Interviewer: The target is a Streptomyces protein of peptidase inhibitor family I36: MIFRRTVYAAVGGLIAAGTLTATAPTASAATGCEATTKSWTCSVSWGSSKGDFTGSGSSTHAKGWVKDDDDDGDCVQIVITWYGSGGKKDTDYSPQACPQGNKDTFDKMPGDSPYWSPSAVKIAIQKV

The starting minibinder is: QIFPFQTPNGDAVYFPPDDDDDDEFDELLALIAEDSGMDPEEYAEFARRARRERRRALRRLRRQ

Structure prediction before any mutation:
Amino acid sequence: MIFRRTVYAAVGGLIAAGTLTATAPTASAATGCEATTKSWTCSVSWGSSKGDFTGSGSSTHAKGWVKDDDDDGDCVQIVITWYGSGGKKDTDYSPQACPQGNKDTFDKMPGDSPYWSPSAVKIAIQKV
Amino acid sequence: QIFPFQTPNGDAVYFPPDDDDDDEFDELLALIAEDSGMDPEEYAEFARRARRERRRALRRLRRQ
Repeated sequence: MIFRRTVYAAVGGLIAAGTLTATAPTASAATGCEATTKSWTCSVSWGSSKGDFTGSGSSTHAKGWVKDDDDDGDCVQIVITWYGSGGKKDTDYSPQACPQGNKDTFDKMPGDSPYWSPSAVKIAIQKV
Repeated sequence: QIFPFQTPNGDAVYFPPDDDDDDEFDELLALIAEDSGMDPEEYAEFARRARRERRRALRRLRRQ
């Protein structure tokens, strides 16, 4: 906690993927992904994504694209986590977009035949 | 009726309008917080905001 403005040591060491907030203020980099009524937009210095939710219930689709915006040898990926009743969870991964400028599309649904009705959905952007 | 939301670490979250059970909603918040690596302070703020937005959305639904 003591280093939330300068270092990421408080998040349990460096063995995990790097943190976005090592020394950064909370401005635009901390927003990551934003949601609107039926869509999302993700924007960080190293990647971007846009997409839409269509359908409903067990026929819900999350469709969009992910793009690598940084030439650092890493790829960019969207992680979609579907949460259902009774603790149901399904995690979907977009293609890994790389090198810089490359954009990949995806279309994901909650579950894997059978599909089910989500109670919540989380959209995250990550460097891989 | 979906209300969009954002976690403290910058992920987008959606809650479809099919959840009218406060205990199930709290369980969903805990799962999301665990997956997002929230510490207790972050979780408390996230949950407070999420519950407030849910109450606002439910009030709007009752008026329509």

Designer: Every structure and binding effect here is a computer prediction, not a measurement.

Interviewer: The first round brings Q6D, Y14L and I32A. Better, worse or a tie?

Designer: Far worse, by prediction, so the starting design remains the baseline. Q6, on the binder's first strand, hydrogen-bonded to the backbone of target C33. Y14, on its second strand, lay against target A35, S39 and F53, and I32, on its first helix, against target Y83. The variant cannot be placed reliably, perhaps because three contact sites shrink at once.

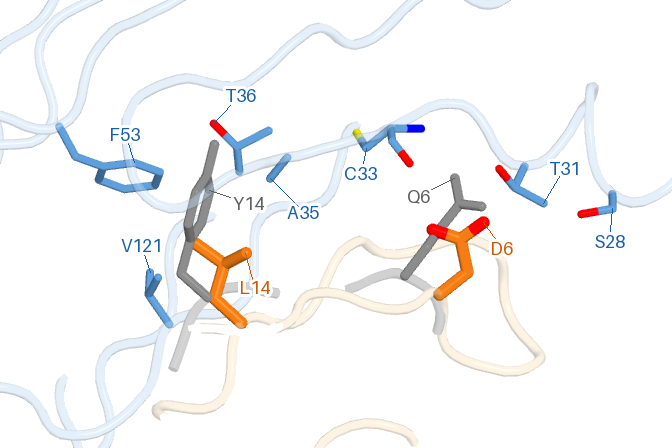
Y14L and Q6D near target C33, A35 and F53, with old side chains gray, new ones orange and target residues blue. In every panel, a dashed line is a polar contact in that particular model; some don't hold up in repeat predictions, and the text doesn't count them.

Interviewer: Are I2F, P4V and A12P deleterious to binding?

Designer: No, they are predicted to help, and they enter the baseline. Loop residue 2 still only grazes target T37, but V4, on the first strand, adds T37 to its contacts with A35 and T36. P12, on the second strand, keeps the backbone hydrogen bond to target I123 and now also rests against it. The added packing seems to outweigh two lost links, from binder G10 to target C33 and binder D11 to target K122.

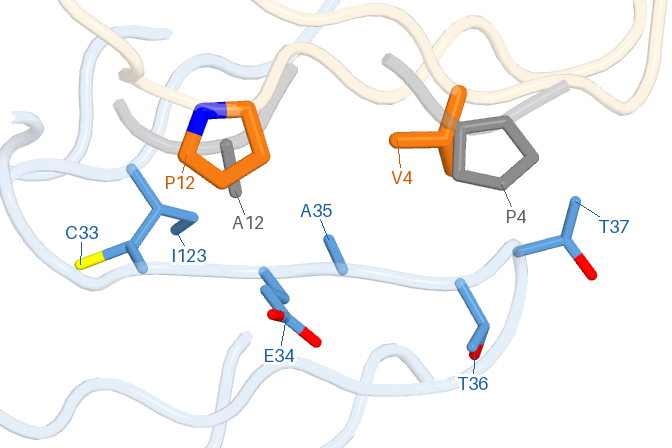
A12P and P4V with target C33, A35, T37 and I123.

Interviewer: How do you rate P16V with L28I?

Designer: Most likely beneficial, says the model, and both are carried forward. Valine has the backbone NH that proline lacks, and V16 gains a backbone hydrogen bond with target S119, plausibly extending the pairing of the two proteins' strands. In the helix, I28 stays on target Y83 and trades A120 for G84 as the binder resettles. Neither substitution can take sole credit.

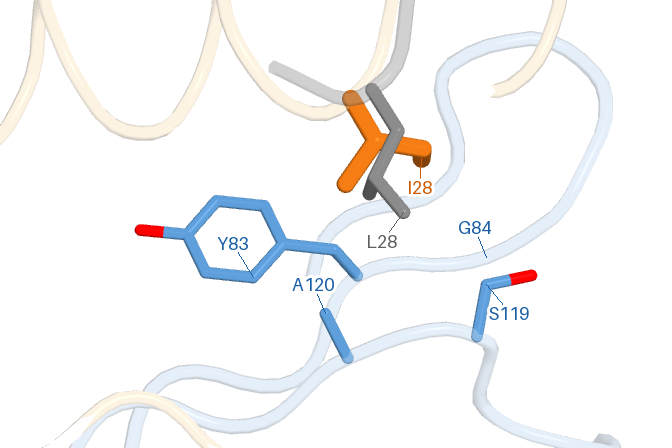
L28I with target Y83, G84, S119 and A120.

Interviewer: Do Q1G, Q6F and N9K improve on the baseline?

Designer: No, they are predicted to be roughly equal, so it stands. The binder's first residue stays free, and loop residue 9 only brushes the target. F6 gives up the hydrogen bond to target C33 but lies against P25, C33, E34 and A35, apparently an even trade.

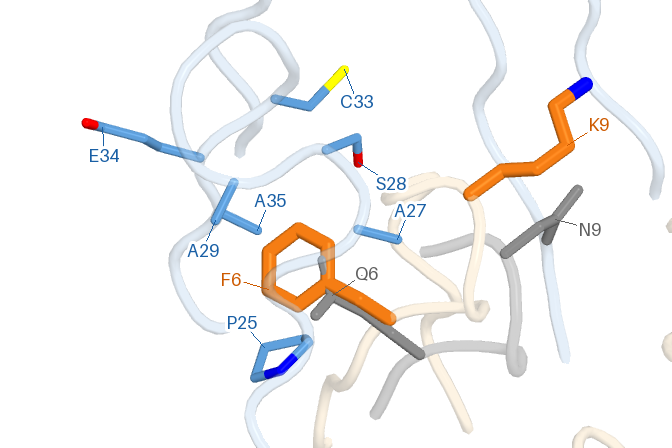
Q6F and N9K near target P25, A27, C33 and E34.

Interviewer: Do P12W, V13W and I28N weaken or strengthen the grip?

Designer: They greatly weaken the predicted grip and are dropped. W12 loses the backbone bond with target I123, bonding to C33 instead, while W13 spreads from target K122 onto Y83 and V121. Polar N28 hardly reaches target Y83. Two bulky rings may disturb the strand pairing just as the helix loses a hydrophobic support.

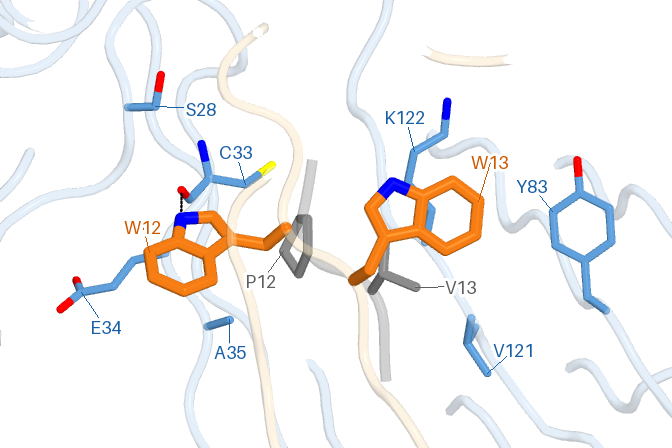
P12W and V13W with target C33, Y83, V121 and K122.

Interviewer: How do Y14F, D19A and D20V look?

Designer: Promising: computed binding improves, and all three join the baseline. F14 loses the hydrogen bond to target S39 but keeps its contacts with A35, T37, S39, F53 and I123, so the hydroxyl seems dispensable. The two loop aspartates made no lasting contact, whereas A19 touches target S119 and V20 touches S85 and S119. Uncharged side chains are probably easier to bury there.

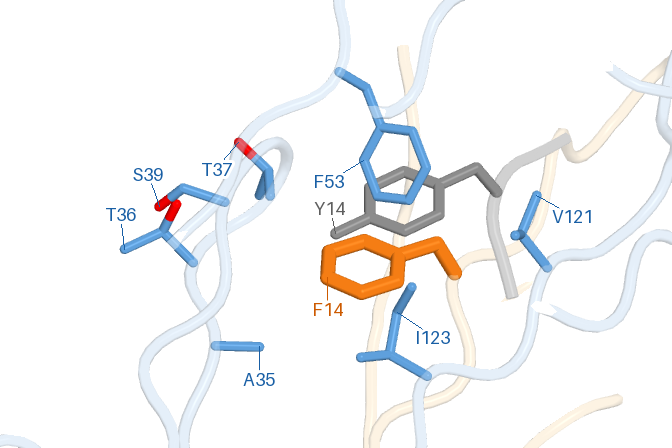
Y14F among target A35, T37, S39, F53 and I123.

Interviewer: D11H with D18G: better, worse or a tie?

Designer: Worse in the prediction, so neither stays. H11, on the second strand, touches target K122 and A124 as D11 did, and loop residue 18 remains free, though the binder moves. The contacts don't explain the loss; removing a negative charge beside the target's lysine might contribute.

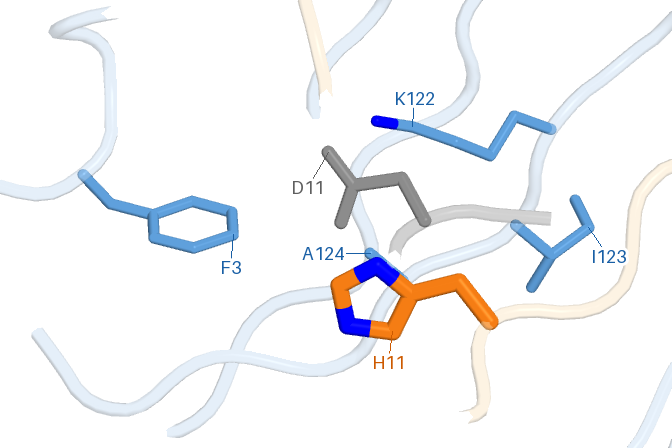
D11H beside target K122, I123 and A124.

Interviewer: Are P8Y, G10Q and E42Q deleterious?

Designer: Yes, they are predicted to be, and the baseline stands. Y8 gains target A29, Q10 only skims target T31, and residue 42, in the second helix, stays clear. The binder shifts, and its P12 no longer rests against target I123. Proline and glycine often shape turns, so replacing them may unsettle the bend between the binder's strands.

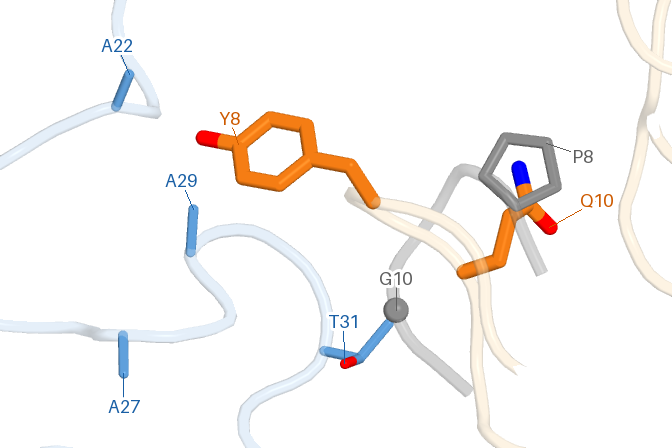
P8Y and G10Q near target A29 and T31, with the old binder laid onto the new pose.

Interviewer: How do you rate F14H, V16F and I32M?

Designer: Very harmful, going by the prediction, so they are discarded. H14 hydrogen-bonds to the backbone of target T36 and S39 but loses I123. F16 reaches further than valine, to target T60 and W82 among others, and M32 stays on target Y83. The binder moves, and its A19 and V20 lose their hold. The extra contacts seem not to repay a more polar ring at 14 and a displaced loop.

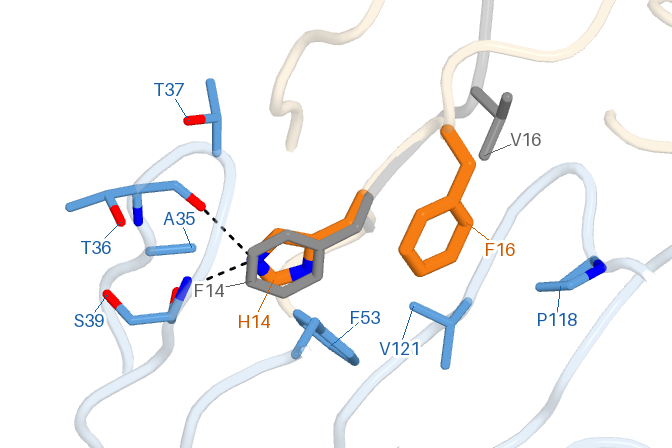
F14H and V16F with target T36, S39, F53 and P118.

Interviewer: Do Q6F, F15W and D35S improve on the baseline?

Designer: No, they are a predicted step backward and are left out. F6 swaps the bond to target C33 for contact with E34, and W15, on the second strand, touches target A120 as F15 did. In the helix, S35 still hydrogen-bonds to target Y83 but loses the salt bridge to K89. Since Q6F was tolerated earlier, I suspect the lost charge or the larger ring at 15.

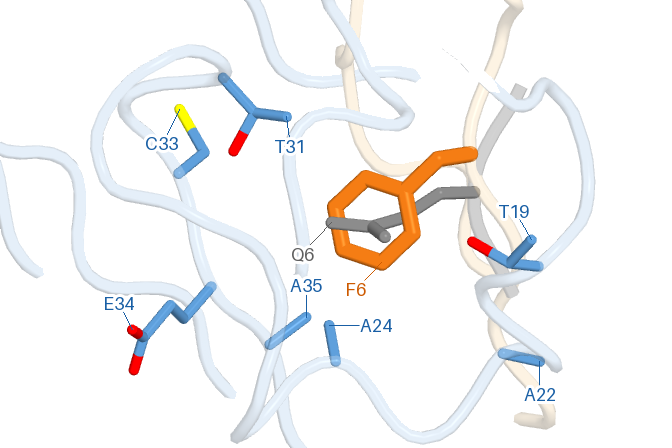
Q6F near target C33, E34 and A35.

Interviewer: Do N9Y, V13Y and D39V weaken or strengthen the grip?

Designer: They weaken it sharply in the model, and none is kept. In the loops, Y9 hardly touches the target and V39 gains target G12. Y13 adds target Y83 to K122, but the binder shifts and loses the links from its Q6 to target C33 and its D11 to target A124. The W13 variant lost those too, hinting that a ring here crowds the strands.

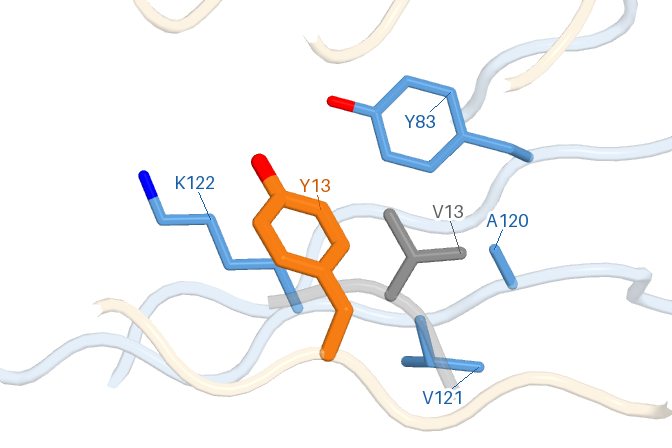
V13Y with target Y83, A120, V121 and K122.

Interviewer: How do E24D, I28Y and D35N, all in the first helix, look?

Designer: Poor: predicted binding falls steeply, and the baseline holds. E24 hydrogen-bonded to target S85 and G86, which the shorter D24 fails to reach. Neutral N35 keeps the bond to target Y83 but forfeits the K89 salt bridge. Y28 adds hydrogen bonds to target G84, S85 and S119, yet may displace binder V20, which loses both its contacts.

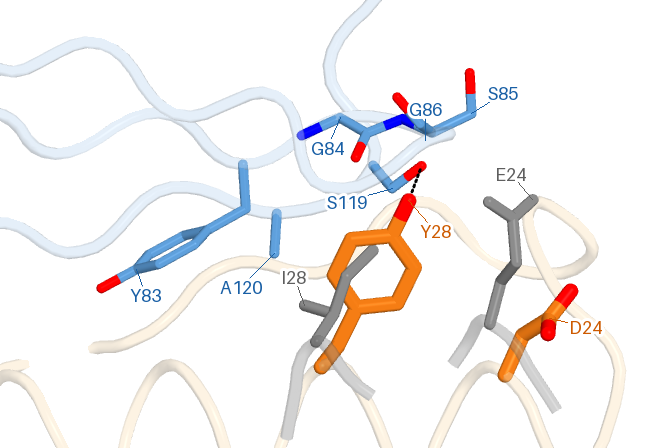
I28Y and E24D near target Y83, S85, G86 and S119.

Interviewer: F14I, D35V and E42Y: better, worse or a tie?

Designer: Far worse, as modelled, so they are set aside. I14 keeps the backbone bond with target V121 but loses T37, S39 and I123, suggesting it cannot fill the ring's space. V35 can neither hydrogen-bond to target Y83 nor pair with K89, and binder S36 loses its bond to target K122. Y42's new contact with target Y8 does not rescue the variant.

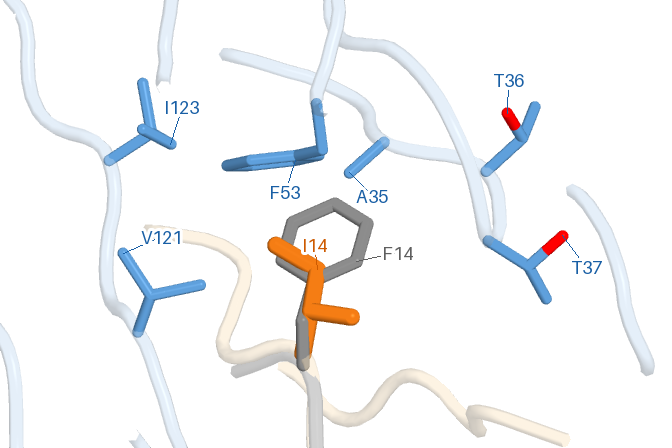
F14I with target A35, T37, F53 and I123, the old binder laid onto the new pose.

Interviewer: Are N9E and A19I deleterious?

Designer: Yes, strongly so in the prediction, and neither is retained. E9 stays free, and I19 touches target S119 as alanine did. But the binder moves, its V20 leaves target S85 and S119, and its F14 leaves target T37. Isoleucine may be too large for this loop, though an effect of the new charge cannot be excluded.

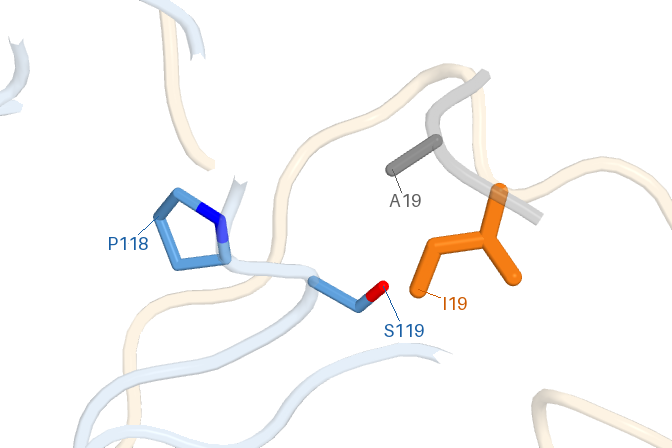
A19I beside target P118 and S119.

Interviewer: How do you rate Q6F with L31E?

Designer: Most likely neutral, by prediction, so the baseline is unchanged. F6 rests against target C33 and E34 in place of the hydrogen bond. In the helix, E31 keeps leucine's contact with target Y83 and adds a salt bridge to K89. That gain may be offset by binder P12 leaving target A35 and binder V20 leaving target S119.

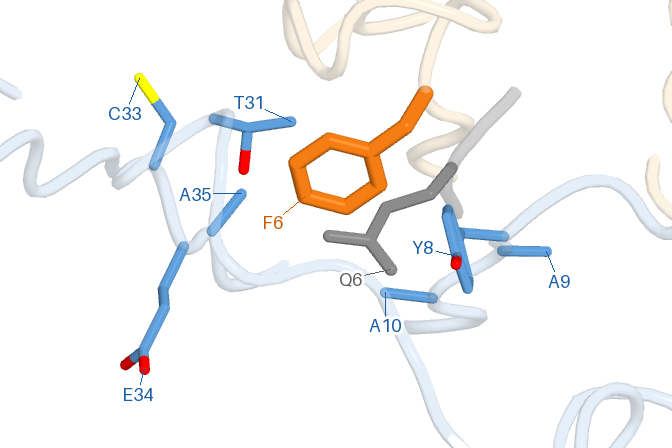
Q6F with target T31, C33, E34 and A35.

Interviewer: Do V13L, F14M and V20H improve on the baseline?

Designer: No, they are a large predicted step backward and are dropped. L13 still touches target K122, and H20 gains a hydrogen bond to target S119 but loses S85. M14 loses target T37, S39 and I123, just as isoleucine did, which again suggests that this site suits a broad, flat ring.

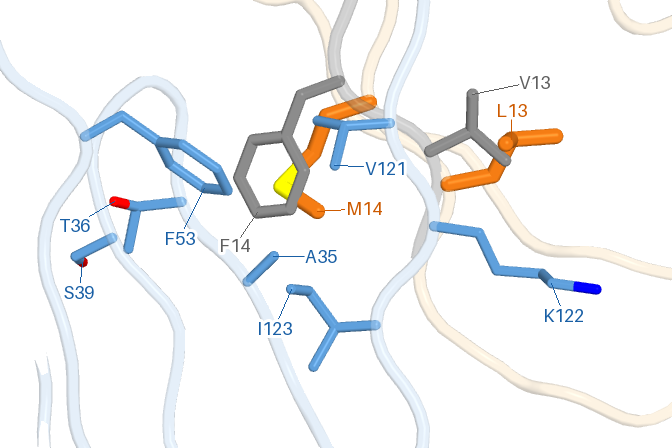
F14M and V13L with target A35, F53, K122 and I123.

Interviewer: Do Q6F and R63A weaken or strengthen the grip?

Designer: Neither; the computed grip is essentially unchanged, and the baseline stays. Residue 63, at the end of the second helix, makes no lasting contact either way. F6 again trades the bond to target C33 for contact with E34, so that hydrogen bond appears replaceable.

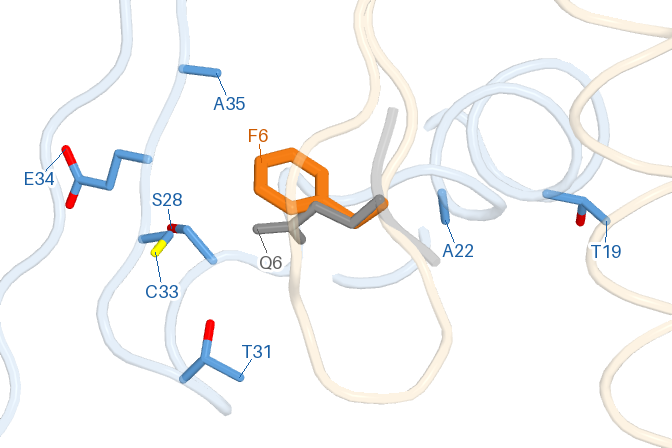
Q6F near target T31, C33, E34 and A35.

Interviewer: Which design is best overall?

Designer: The one from round six, carrying I2F, P4V, A12P, Y14F, P16V, D19A, D20V and L28I. It is predicted to bind far better than the start, with a confidently modelled interface: QFFVFQTPNGDPVFFVPDAVDDDEFDEILALIAEDSGMDPEEYAEFARRARRERRRALRRLRRQ

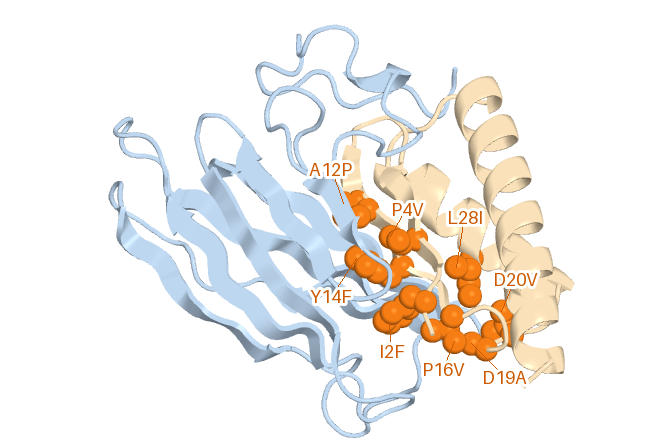
The whole final complex, target pale blue and binder pale orange, with side chains that differ from the start as orange spheres.

Interviewer: What does this target want from a binder?

Designer: The predictions favor a strand whose backbone pairs with target I123, V121 and S119 through binder positions 12, 14 and 16. They favor compact proline and valine at 12 and 13, phenylalanine at 14 against target F53 and I123, and a valine with a free NH at 16. Binder F2 and V4 add hydrophobic contact nearby, and modest nonpolar residues at 19 and 20 cover target S119 and S85.

In the helix, they favor aliphatic residues at 28 and 32 against target Y83, glutamate at 24 reaching target S85 and G86, and aspartate at 35 pairing with target K89. Positions 6 and 31 seem more tolerant.

Because substitutions came in groups, the cautions are inferences: avoid large rings at 12, 13, 16 and 28, aliphatic or polar replacements for F14, extra bulk at 19, altering the turn at 8 and 10, and removing the charge at 11 or 35.